# Nanobody substitutions against a Campylobacter histidine kinase

The target is a histidine kinase from Campylobacter, and the sequence shown may be one domain of it.

Target sequence: MQNYRKIALKYLKIGDFNNALIYLSLAYKEKKDEHLLNLISLCEFGLEKEQEAKALLEFYLKHAKSKKMQKDFESVLTLVMFKADIKDEFEDGHALNYRDFLESVKKIGFKKSFENIIFNTKLVIDDKKDFLNFLEELCKNGYEEAALNYIEDIFPHFWDHENFIKLKKQFKGFKGENKAK

Starting nanobody, numbered sequentially from its first residue: QVQLVESGGGLVQAGGSLRLSCAASERTFSRYNRGWFRQAPGKEREFVAAISHRGFFTDYADSVKGRFTISRDNNKNTISLQMNSLKPEDTAVYYCAAARFLYRFENPDGALHWGQGTQVTVSS

Backbone model:
């Protein structure tokens, strides 16, 4: 029967993400559709972050018919998921904001401060100028490879796709210069 | 460091079975959707299977439906691919992959995190 999508939408409207997932998955197996994959992703997110998912669902359903909606949806969902993930990381003790990092730098220097966080702690920088200053300090202290890795890790958390590509190009030129040694 | 590490590849006769595993070193990958791709010599990398981050959704390439089963264990931060009724056509390097968005397994566009791959060879 070709009504799995209608049943799924009914459950979505009342916030029953578990049942919505069942019927979205059945609808997808009947006929593959990128729209259904987006709804499935929202429902799984909603099992942990109900209010955030409900807001995103309203946004998505309002704009779902636009062909360019997928890029806008990815940008919005990436930001919302990043904020939720960062909140969890701070509560679990796995994240440090940039201001606290800078206070550590004043006390023990940049190299020791960076090495204390490099493997265990996600550094959160929410200002573009601060992020660029951090990358510059990494390069000054001999951590060029870490700077490129940090840029690669930031895409799903802070920046839209276009800004990520621009930033990556800036540091590919820098990395290529270092490889020429 | 490599963030995703495959294991379990090898040589097996047609009709046999193998179980691939992929461990993730970063705890945040437990919040990622995971999957398997494969690449035979001279061919493009192709989708095999995907599983959503909580495991409620799975998808398979038509060529492996009914023979392969993807699963995940978030406590161990691993995914597995049980491969049954193997055929010589299944011979390839198998890559595990991770993405924040399920549709990326159909439209990668450079957004996937990749492992190094493990060889599966199915002899006739």
């Amino acid at each position: 029967m070709q009504n799995y999508r209608k049943i799924a939408l009914k459950y979505l409207k009342i916030g029953d993400f578990n049942n919505a997932l069942i019927y979205l998955s059945l609808a997808y197996k009947e006929k593959k559709d990128e729209h259904l994959l987006n709804l499935i992703s929202l429902c799984e997110f909603g099992l942990e972050k109900e209010q955030e998912a409900k807001a995103l669902l309203e946004f998505y359903l309002k704009h779902a018919k636009s062909k360019k909606m997928q890029k806008d949806f990815e940008s919005v969902l990436t930001l919302v998921m990043f904020k939720a993930d960062i909140k969890d990381e701070f509560e679990d003790g796995h994240a440090l904001n940039y201001r606290d990092f800078l206070e550590s730098v004043k006390k023990i220097g940049f190299k020791k401060s960076f090495e204390n966080i490099i493997f265990n702690t996600k550094l959160v920088i929410d200002d573009k100028k601060d992020f660029l200053n951090f990358l510059e300090e990494l390069c000054k202290n001999g951590y060029e490879e870490a700077a490129l890795n940090y840029i690669e890790d930031i895409f799903p958390h802070f920046w839209d796709h276009e800004n990520f590509i621009k930033l990556k190009k800036q540091f590919k030129g820098f990395k290529g210069e270092n490889k020429a040694k | 460091q490599v963030q995703l590490v495959e294991s379990g590849g090898g040589l097996v006769q047609a009709g046999g079975s193998l179980r691939l595993s992929c461990a993730a070193s970063e705890r945040t990958f437990s919040r990622y959707n995971r999957g398997w791709f494969r690449q035979a010599p001279g061919k493009e990398r192709e989708f095999v299977a995907a599983i959503s981050h909580r495991g409620f959704f799975t998808d398979y390439a038509d060529s492996v439906k009914g023979r392969f089963t993807i699963s995940r264990d978030n406590n161990k931060n691993t995914i597995s691919l049980q491969m049954n009724s193997l055929k010589p056509e299944d011979t390839a390097v198998y890559y595990c992959a991770a993405a924040r968005f399920l549709y990326r397994f159909e439209n990668p566009d450079g957004a996937l995190h990749w492992g190094q791959g493990t060889q599966v060879t199915v002899s006739s």

All structures and outcomes here are computed, not measured: each effect comes from comparing how a structure prediction model rates the interfaces.

## H53R + F56G + F101L

What happens when two CDR2 residues and one CDR3 residue change together? In the starting design, His53 hydrogen-bonds to the target's Glu44 through both side chain and backbone, and packs against it. Phe56 lies on Leu21, Glu44 and Leu47 and makes a backbone hydrogen bond to Glu44. Phe101 sits against Glu74 and Leu77.

The trio is predicted to be advantageous, so all three substitutions carry forward as the current lead. Arg53 now forms salt bridges with Glu48 and Asp85 while keeping its backbone bond to Glu44. Gly56 retains only its backbone bond, and Leu101 touches Leu77 alone. The positive charge of Arg53 probably suits this acidic surface, but the three changes cannot be credited separately.

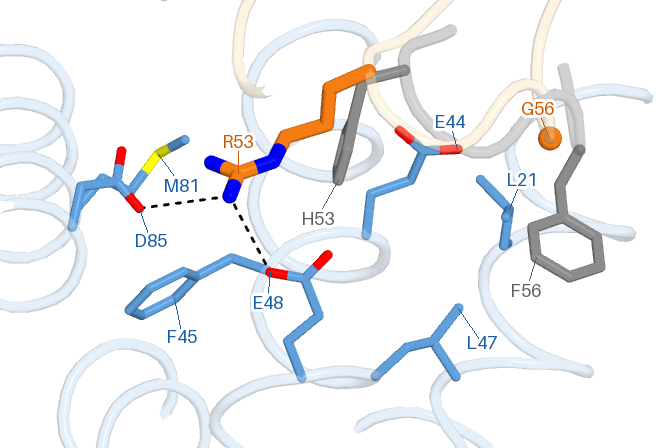
H53R and F56G in close-up, with the old side chains gray, the new ones orange and the target's residues, including Glu44, Glu48 and Asp85, blue. These views use one predicted model apiece and draw its polar contacts as dashes; only those that persist from model to model count as bonds in the text.

## G56A + L102F

Can position 56 take a methyl group while CDR3 residue 102 becomes aromatic? In the current lead, Gly56 offers its backbone bond to Glu44, and Leu102 packs on the target's Leu37 and Ile40.

The pair scores below the current lead, which stays as it was. Ala56 keeps the backbone bond, but Phe102 reaches only Leu37, and Arg53 loses its salt bridge with Glu48. The larger ring may fit less well beside Ile40, though this round does not separate the two substitutions.

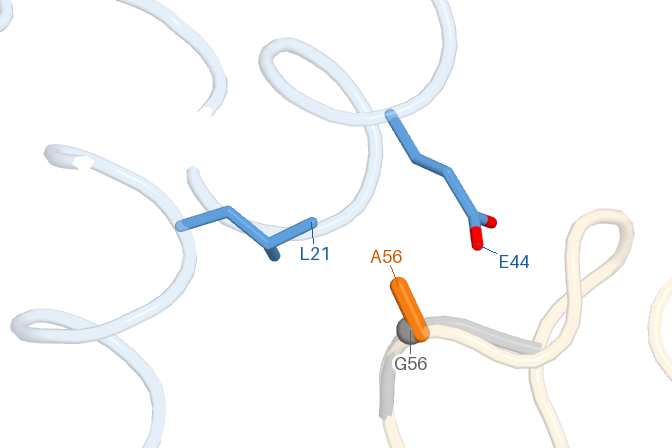
G56A in close-up, with the target's Leu21 and Glu44.

## L102V

What if Leu102 is trimmed instead of enlarged? The residue to be replaced is the same CDR3 leucine, resting on Leu37 and Ile40.

This single substitution is predicted to be strongly damaging, and the lead does not change. Val102 loses both hydrophobic neighbors and packs on Ser41 instead. Elsewhere, the binder's Asn107 gives up a hydrogen bond to Glu34. Valine is probably too short to fill the space that leucine occupies.

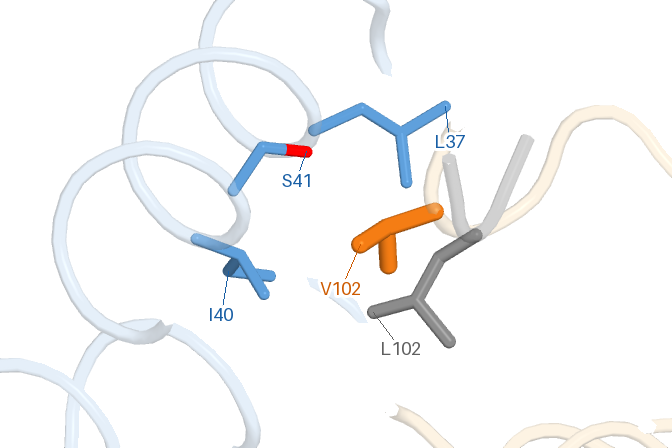
L102V in close-up, with the target's Leu37, Ile40 and Ser41.

## F57V

How much does the ring of Phe57 matter? This CDR2 residue packs on four target residues: Ser25, Tyr28, Leu37 and Ile40.

A great deal, it seems: predicted binding is much weaker with valine, and Phe57 is kept. Val57 touches only Ile40. The smaller side chain likely leaves much of that hydrophobic contact unmade, and because this is the only change, the loss can be assigned to it.

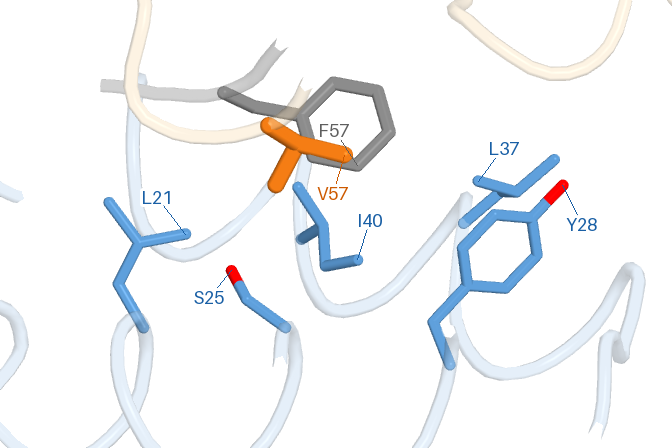
F57V in close-up, with the target's Leu21, Ser25, Tyr28, Leu37 and Ile40.

## R31Y + G56L + F57I

Does a different mix of side chains across CDR1 and CDR2 work? Arg31, in CDR1, packs on Asp85 and forms salt bridges with Asp85 and Glu89. Gly56 supplies its backbone bond to Glu44, and Phe57 covers Ser25, Tyr28, Leu37 and Ile40.

The combination is expected to hurt badly, so the current lead stands. The model does not place this variant reliably, so its new contacts cannot be read. Tyrosine lacks the positive charge that Arg31 brings to two acidic residues, which may contribute, but no one substitution can be blamed.

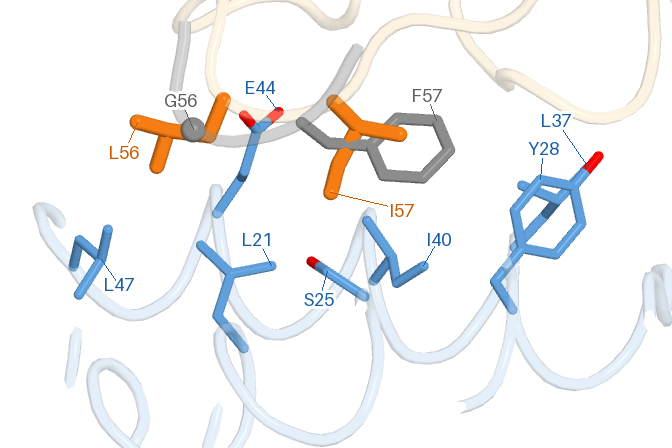
F57I and G56L in close-up, with target residues including Tyr28, Leu37, Ile40 and Glu44.

## R54K + F57R

Can CDR2 keep one positive charge and add another? Arg54 makes a backbone hydrogen bond to Glu44, packs on Glu44, Leu47 and Glu48, and forms a salt bridge with Glu48. Phe57 again lies against Ser25, Tyr28, Leu37 and Ile40.

Predicted affinity decreases sharply, and neither substitution is adopted. Here too the predicted placement is too uncertain to describe new contacts. A charged arginine is likely a poor match for the hydrophobic Leu37 and Ile40, although the round does not isolate it from R54K.

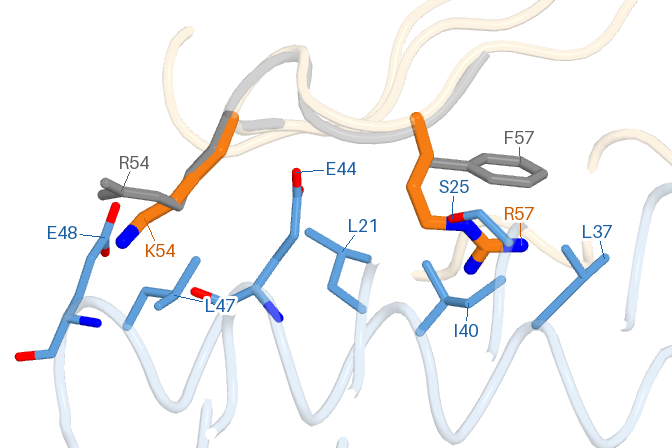
R54K and F57R in close-up, with the variant laid onto the earlier design's pose and the target's Leu37, Ile40, Glu44 and Glu48 among the residues drawn.

## S52K + R100H

What follows from moving a positive charge into CDR2 while softening one in CDR3? Ser52 hydrogen-bonds to Glu44. Arg100 packs on Phe82 and forms a salt bridge with Asp85.

The pair scores far below the current lead, which is retained. With no dependable pose, what Lys52 and His100 touch remains unknown. Histidine is often uncharged near neutral pH, so it may be a weaker partner for Asp85, but S52K could equally be responsible.

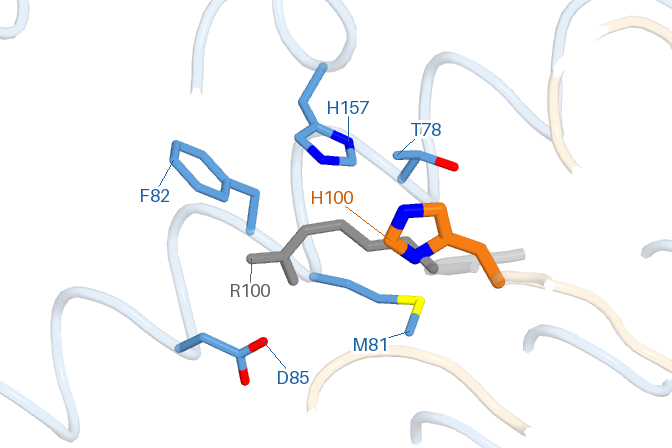
R100H in close-up, with target residues including Met81, Phe82 and Asp85.

## R54S + L102W

Could a small polar residue serve at 54 while a large aromatic one sits at 102? Arg54 contributes its salt bridge with Glu48, its packing on Glu44, Leu47 and Glu48, and a backbone bond to Glu44. Leu102 packs on Leu37 and Ile40.

Predicted binding is weaker, and the lead remains in place. Ser54 hydrogen-bonds to Glu44 through both backbone and side chain, but no longer pairs with Glu48. Trp102 keeps Leu37 and loses Ile40. Leu101 gains contact with Glu74 and Thr78, while Arg53 loses its backbone bond to Glu44. Tryptophan's bulk may be the problem, but the result belongs to the pair.

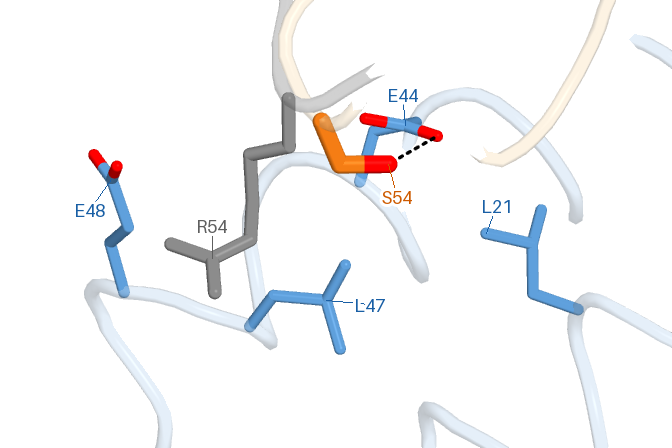
R54S in close-up, with the target's Leu21, Glu44, Leu47 and Glu48.

## R54P + D59Y

Are the charges at these two CDR2 positions replaceable? Arg54 pairs with Glu48 and also engages Glu44 and Leu47; Asp59 forms a salt bridge with the target's Lys32.

Together, the substitutions are predicted to be severely damaging, and both are dropped. Pro54 only packs on Glu44, and Tyr59 packs on Tyr28 and Leu37. Arg31 gains a salt bridge with Asp88, yet Arg53 loses its backbone bond to Glu44. Giving up two charged pairings probably costs more than the new packing returns, though the separate contributions are unknown.

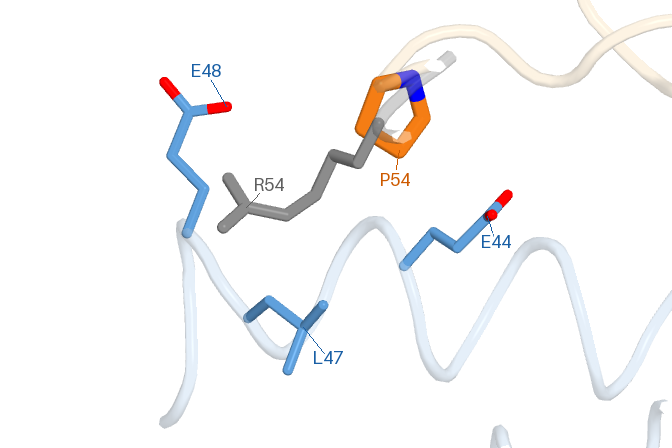
R54P in close-up, with the target's Glu44, Leu47 and Glu48.

## R54K + G56S

What if position 54 keeps its charge and position 56 gains a small polar group? Arg54 holds Glu48 by a salt bridge and Glu44 by a backbone bond, while Gly56 has only its backbone bond to Glu44.

The pair is predicted to be tolerated, scoring about level with the current lead, which is not replaced. Lys54 preserves the salt bridge and the backbone bond. Ser56 adds a side-chain hydrogen bond to Glu44 and packing on Leu21 and Glu44, while Arg53 loses its salt bridge with Glu48. Lysine's retained charge plausibly helps explain the small overall effect.

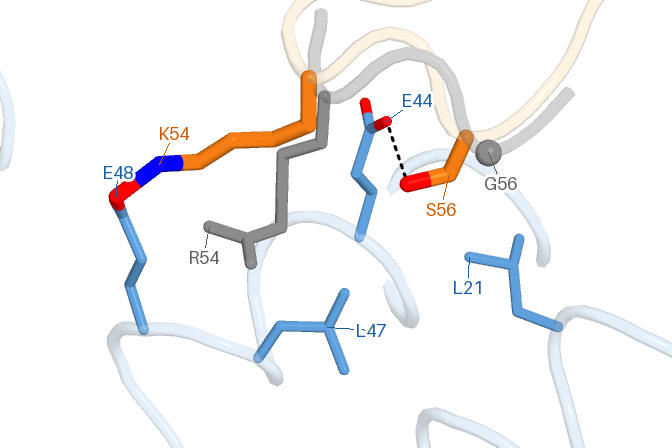
R54K and G56S in close-up, with the target's Leu21, Glu44, Leu47 and Glu48.

## R27S

Does CDR1 need its arginine at 27? Arg27 forms a salt bridge with Glu89 and packs on His94.

Serine is expected to hurt, so Arg27 stays. Ser27 still packs on His94 but cannot pair with Glu89, and the whole binder shifts. Arg31 loses its salt bridges with Asp85 and Glu89, while the side chains of Ser25 and Thr28 gain hydrogen bonds to the backbone of the target's Phe119. Loss of positive charge beside Glu89 is the likely reason.

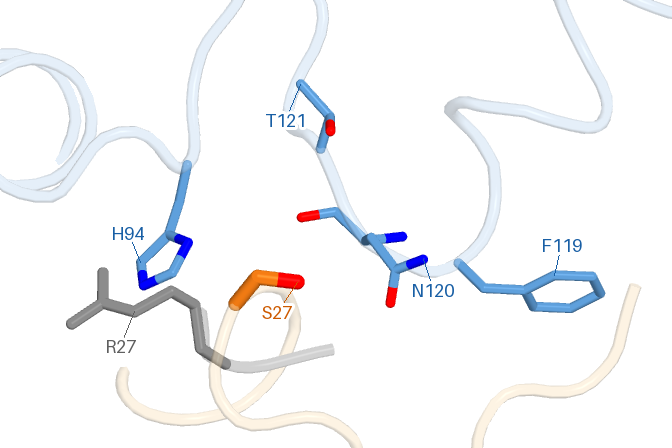
R27S in close-up, with the old binder laid onto the new pose and the target's His94, Phe119, Asn120 and Thr121.

## R54S + Y103R

Can a positive charge leave CDR2 and another enter CDR3? Arg54 has its salt bridge with Glu48 and its contacts with Glu44 and Leu47. Tyr103 packs on Leu37 and Glu74 and hydrogen-bonds to Glu74.

Predicted affinity increases, and both substitutions enter the current lead. Arg103 forms salt bridges with Glu34 and Glu74, while Ser54 hydrogen-bonds to Glu44 through side chain and backbone. Leu102 adds a backbone bond to Ser41. There are costs: Arg53 loses its salt bridge with Asp85 and its backbone bond to Glu44. Arginine's charge probably suits the two glutamates, but the gain belongs to the pair.

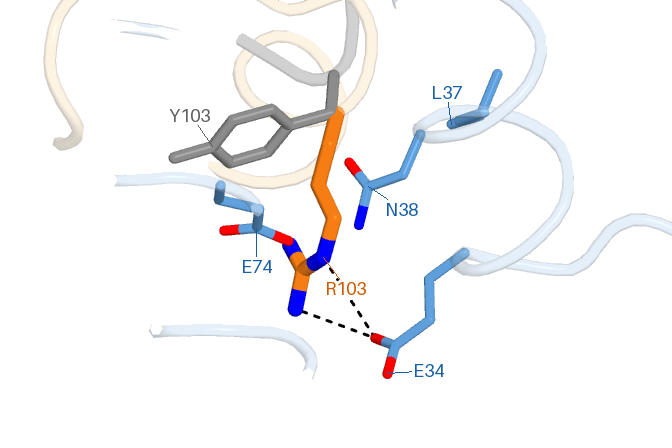
Y103R in close-up, with the target's Glu34, Leu37, Asn38 and Glu74.

## A111Y

Does a residue away from the target matter? Ala111, in CDR3, makes no steady contact with it.

Tyrosine here scores below the current lead, and alanine is kept. Tyr111 makes no steady target contact either, but the pose shifts: Leu101 loses Glu74 and Leu77, Leu102 loses its backbone bond to Ser41, and Arg100 comes near the like-charged Lys122. The added bulk may be disturbing the binding arrangement indirectly.

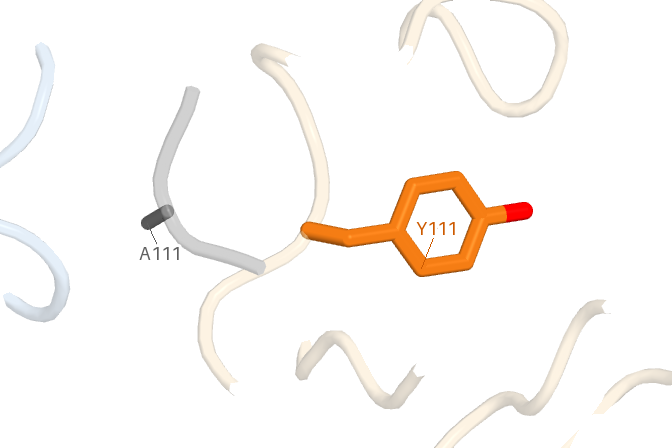
A111Y in close-up, with the old binder laid onto the new pose and no target residue near enough to be drawn.

## R104Q

What does removing the charge at 104 do? Arg104, in CDR3, forms a salt bridge with Glu74, which Arg103 also engages.

The substitution is predicted to be advantageous, and Gln104 joins the current lead. Yet Gln104 makes no steady target contact, and Arg103 loses its salt bridge with Glu34 while keeping the one with Glu74. The listed contacts do not explain the gain.

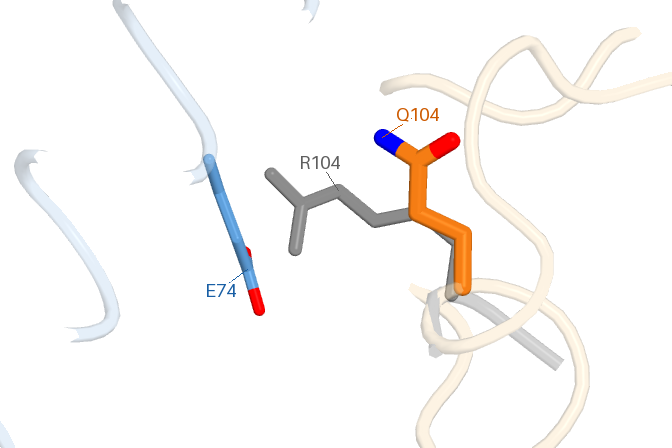
R104Q in close-up, with the target's Glu74.

## L102Y

Is there room for tyrosine at 102? Leu102 now packs on Leu37 and Ile40 and makes a backbone hydrogen bond to Ser41.

Predicted binding is much weaker, and leucine remains. Tyr102 still packs on Leu37, but the contact with Ile40 and the backbone bond to Ser41 disappear. A larger, more polar side chain is probably a poor replacement for leucine here.

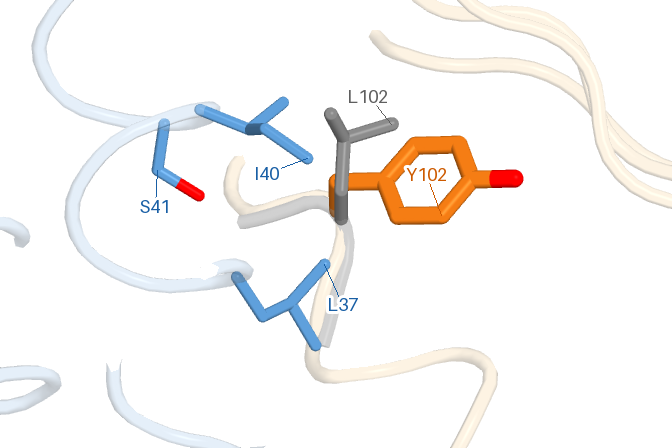
L102Y in close-up, with the target's Leu37, Ile40 and Ser41.

## R27F + S52E

Can an aromatic ring replace Arg27 while Ser52 turns acidic? Arg27 pairs with Glu89 and both hydrogen-bonds to and packs on His94. Ser52 hydrogen-bonds to and packs on Glu44.

This pair is predicted to be strongly damaging, and neither change is kept. Phe27 retains only packing on His94, Glu52 makes slight contact with Leu21 and Leu47, and the pose shifts. Ser54 loses both hydrogen bonds to Glu44. Placing a negative charge near Glu44 is likely unfavorable, but the two effects cannot be separated.

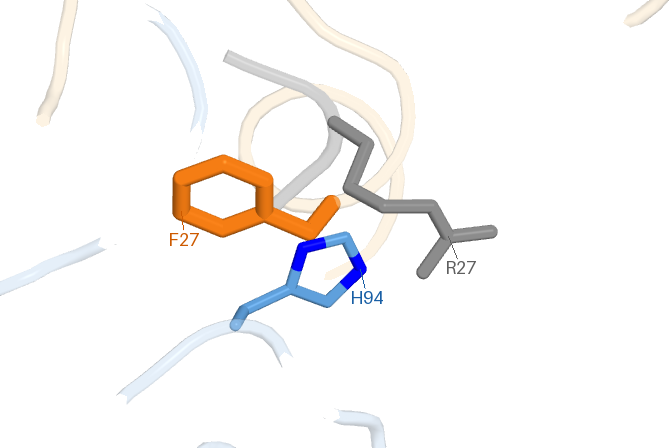
R27F in close-up, with the old binder laid onto the new pose and the target's His94.

## The lead after the last round

Which design remains? It is the one carrying H53R + R54S + F56G + F101L + Y103R + R104Q, and it scores far above the starting nanobody.

Final sequence: QVQLVESGGGLVQAGGSLRLSCAASERTFSRYNRGWFRQAPGKEREFVAAISRSGGFTDYADSVKGRFTISRDNNKNTISLQMNSLKPEDTAVYYCAAARLLRQFENPDGALHWGQGTQVTVSS

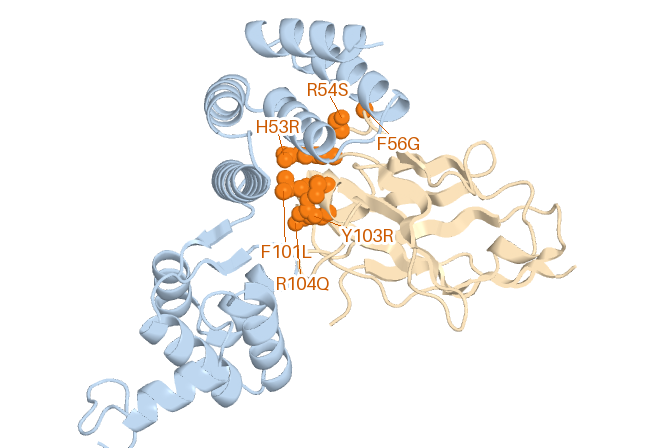
The whole final complex, with the target pale blue, the binder pale orange and the side chains that differ from the start shown as orange spheres.

## What this target wants from a binder

Which positions carry the interface? The predictions favor a hydrophobic core framed by charge. Phe57 should stay large and aromatic: valine alone is strongly damaging, and isoleucine and arginine appear only in combinations that fail badly. Leu102 should stay leucine. Valine and tyrosine each hurt greatly on their own, phenylalanine and tryptophan appear in weaker pairs, and all four lose contact with Ile40.

Where does charge help? The target presents many acidic residues, and the predictions favor arginine at 27, near Glu89; serine alone hurts there. Arginines at 31, 53, 100 and 103 also meet acidic partners, but the evidence for each comes from combined changes. Asp59 pairs with Lys32, and its replacement is likewise tested only in a pair.

Is more charge always better? No: R104Q alone is predicted to help. Position 54 seems adaptable, since lysine appears in a tolerated pair and serine in an advantageous one. Small residues look suitable at 52 and 56, though no round isolates either position.

What is best avoided? The predictions speak against shrinking Phe57, resizing Leu102, removing the charge of Arg27, or adding bulk at Ala111, which matters even without touching the target.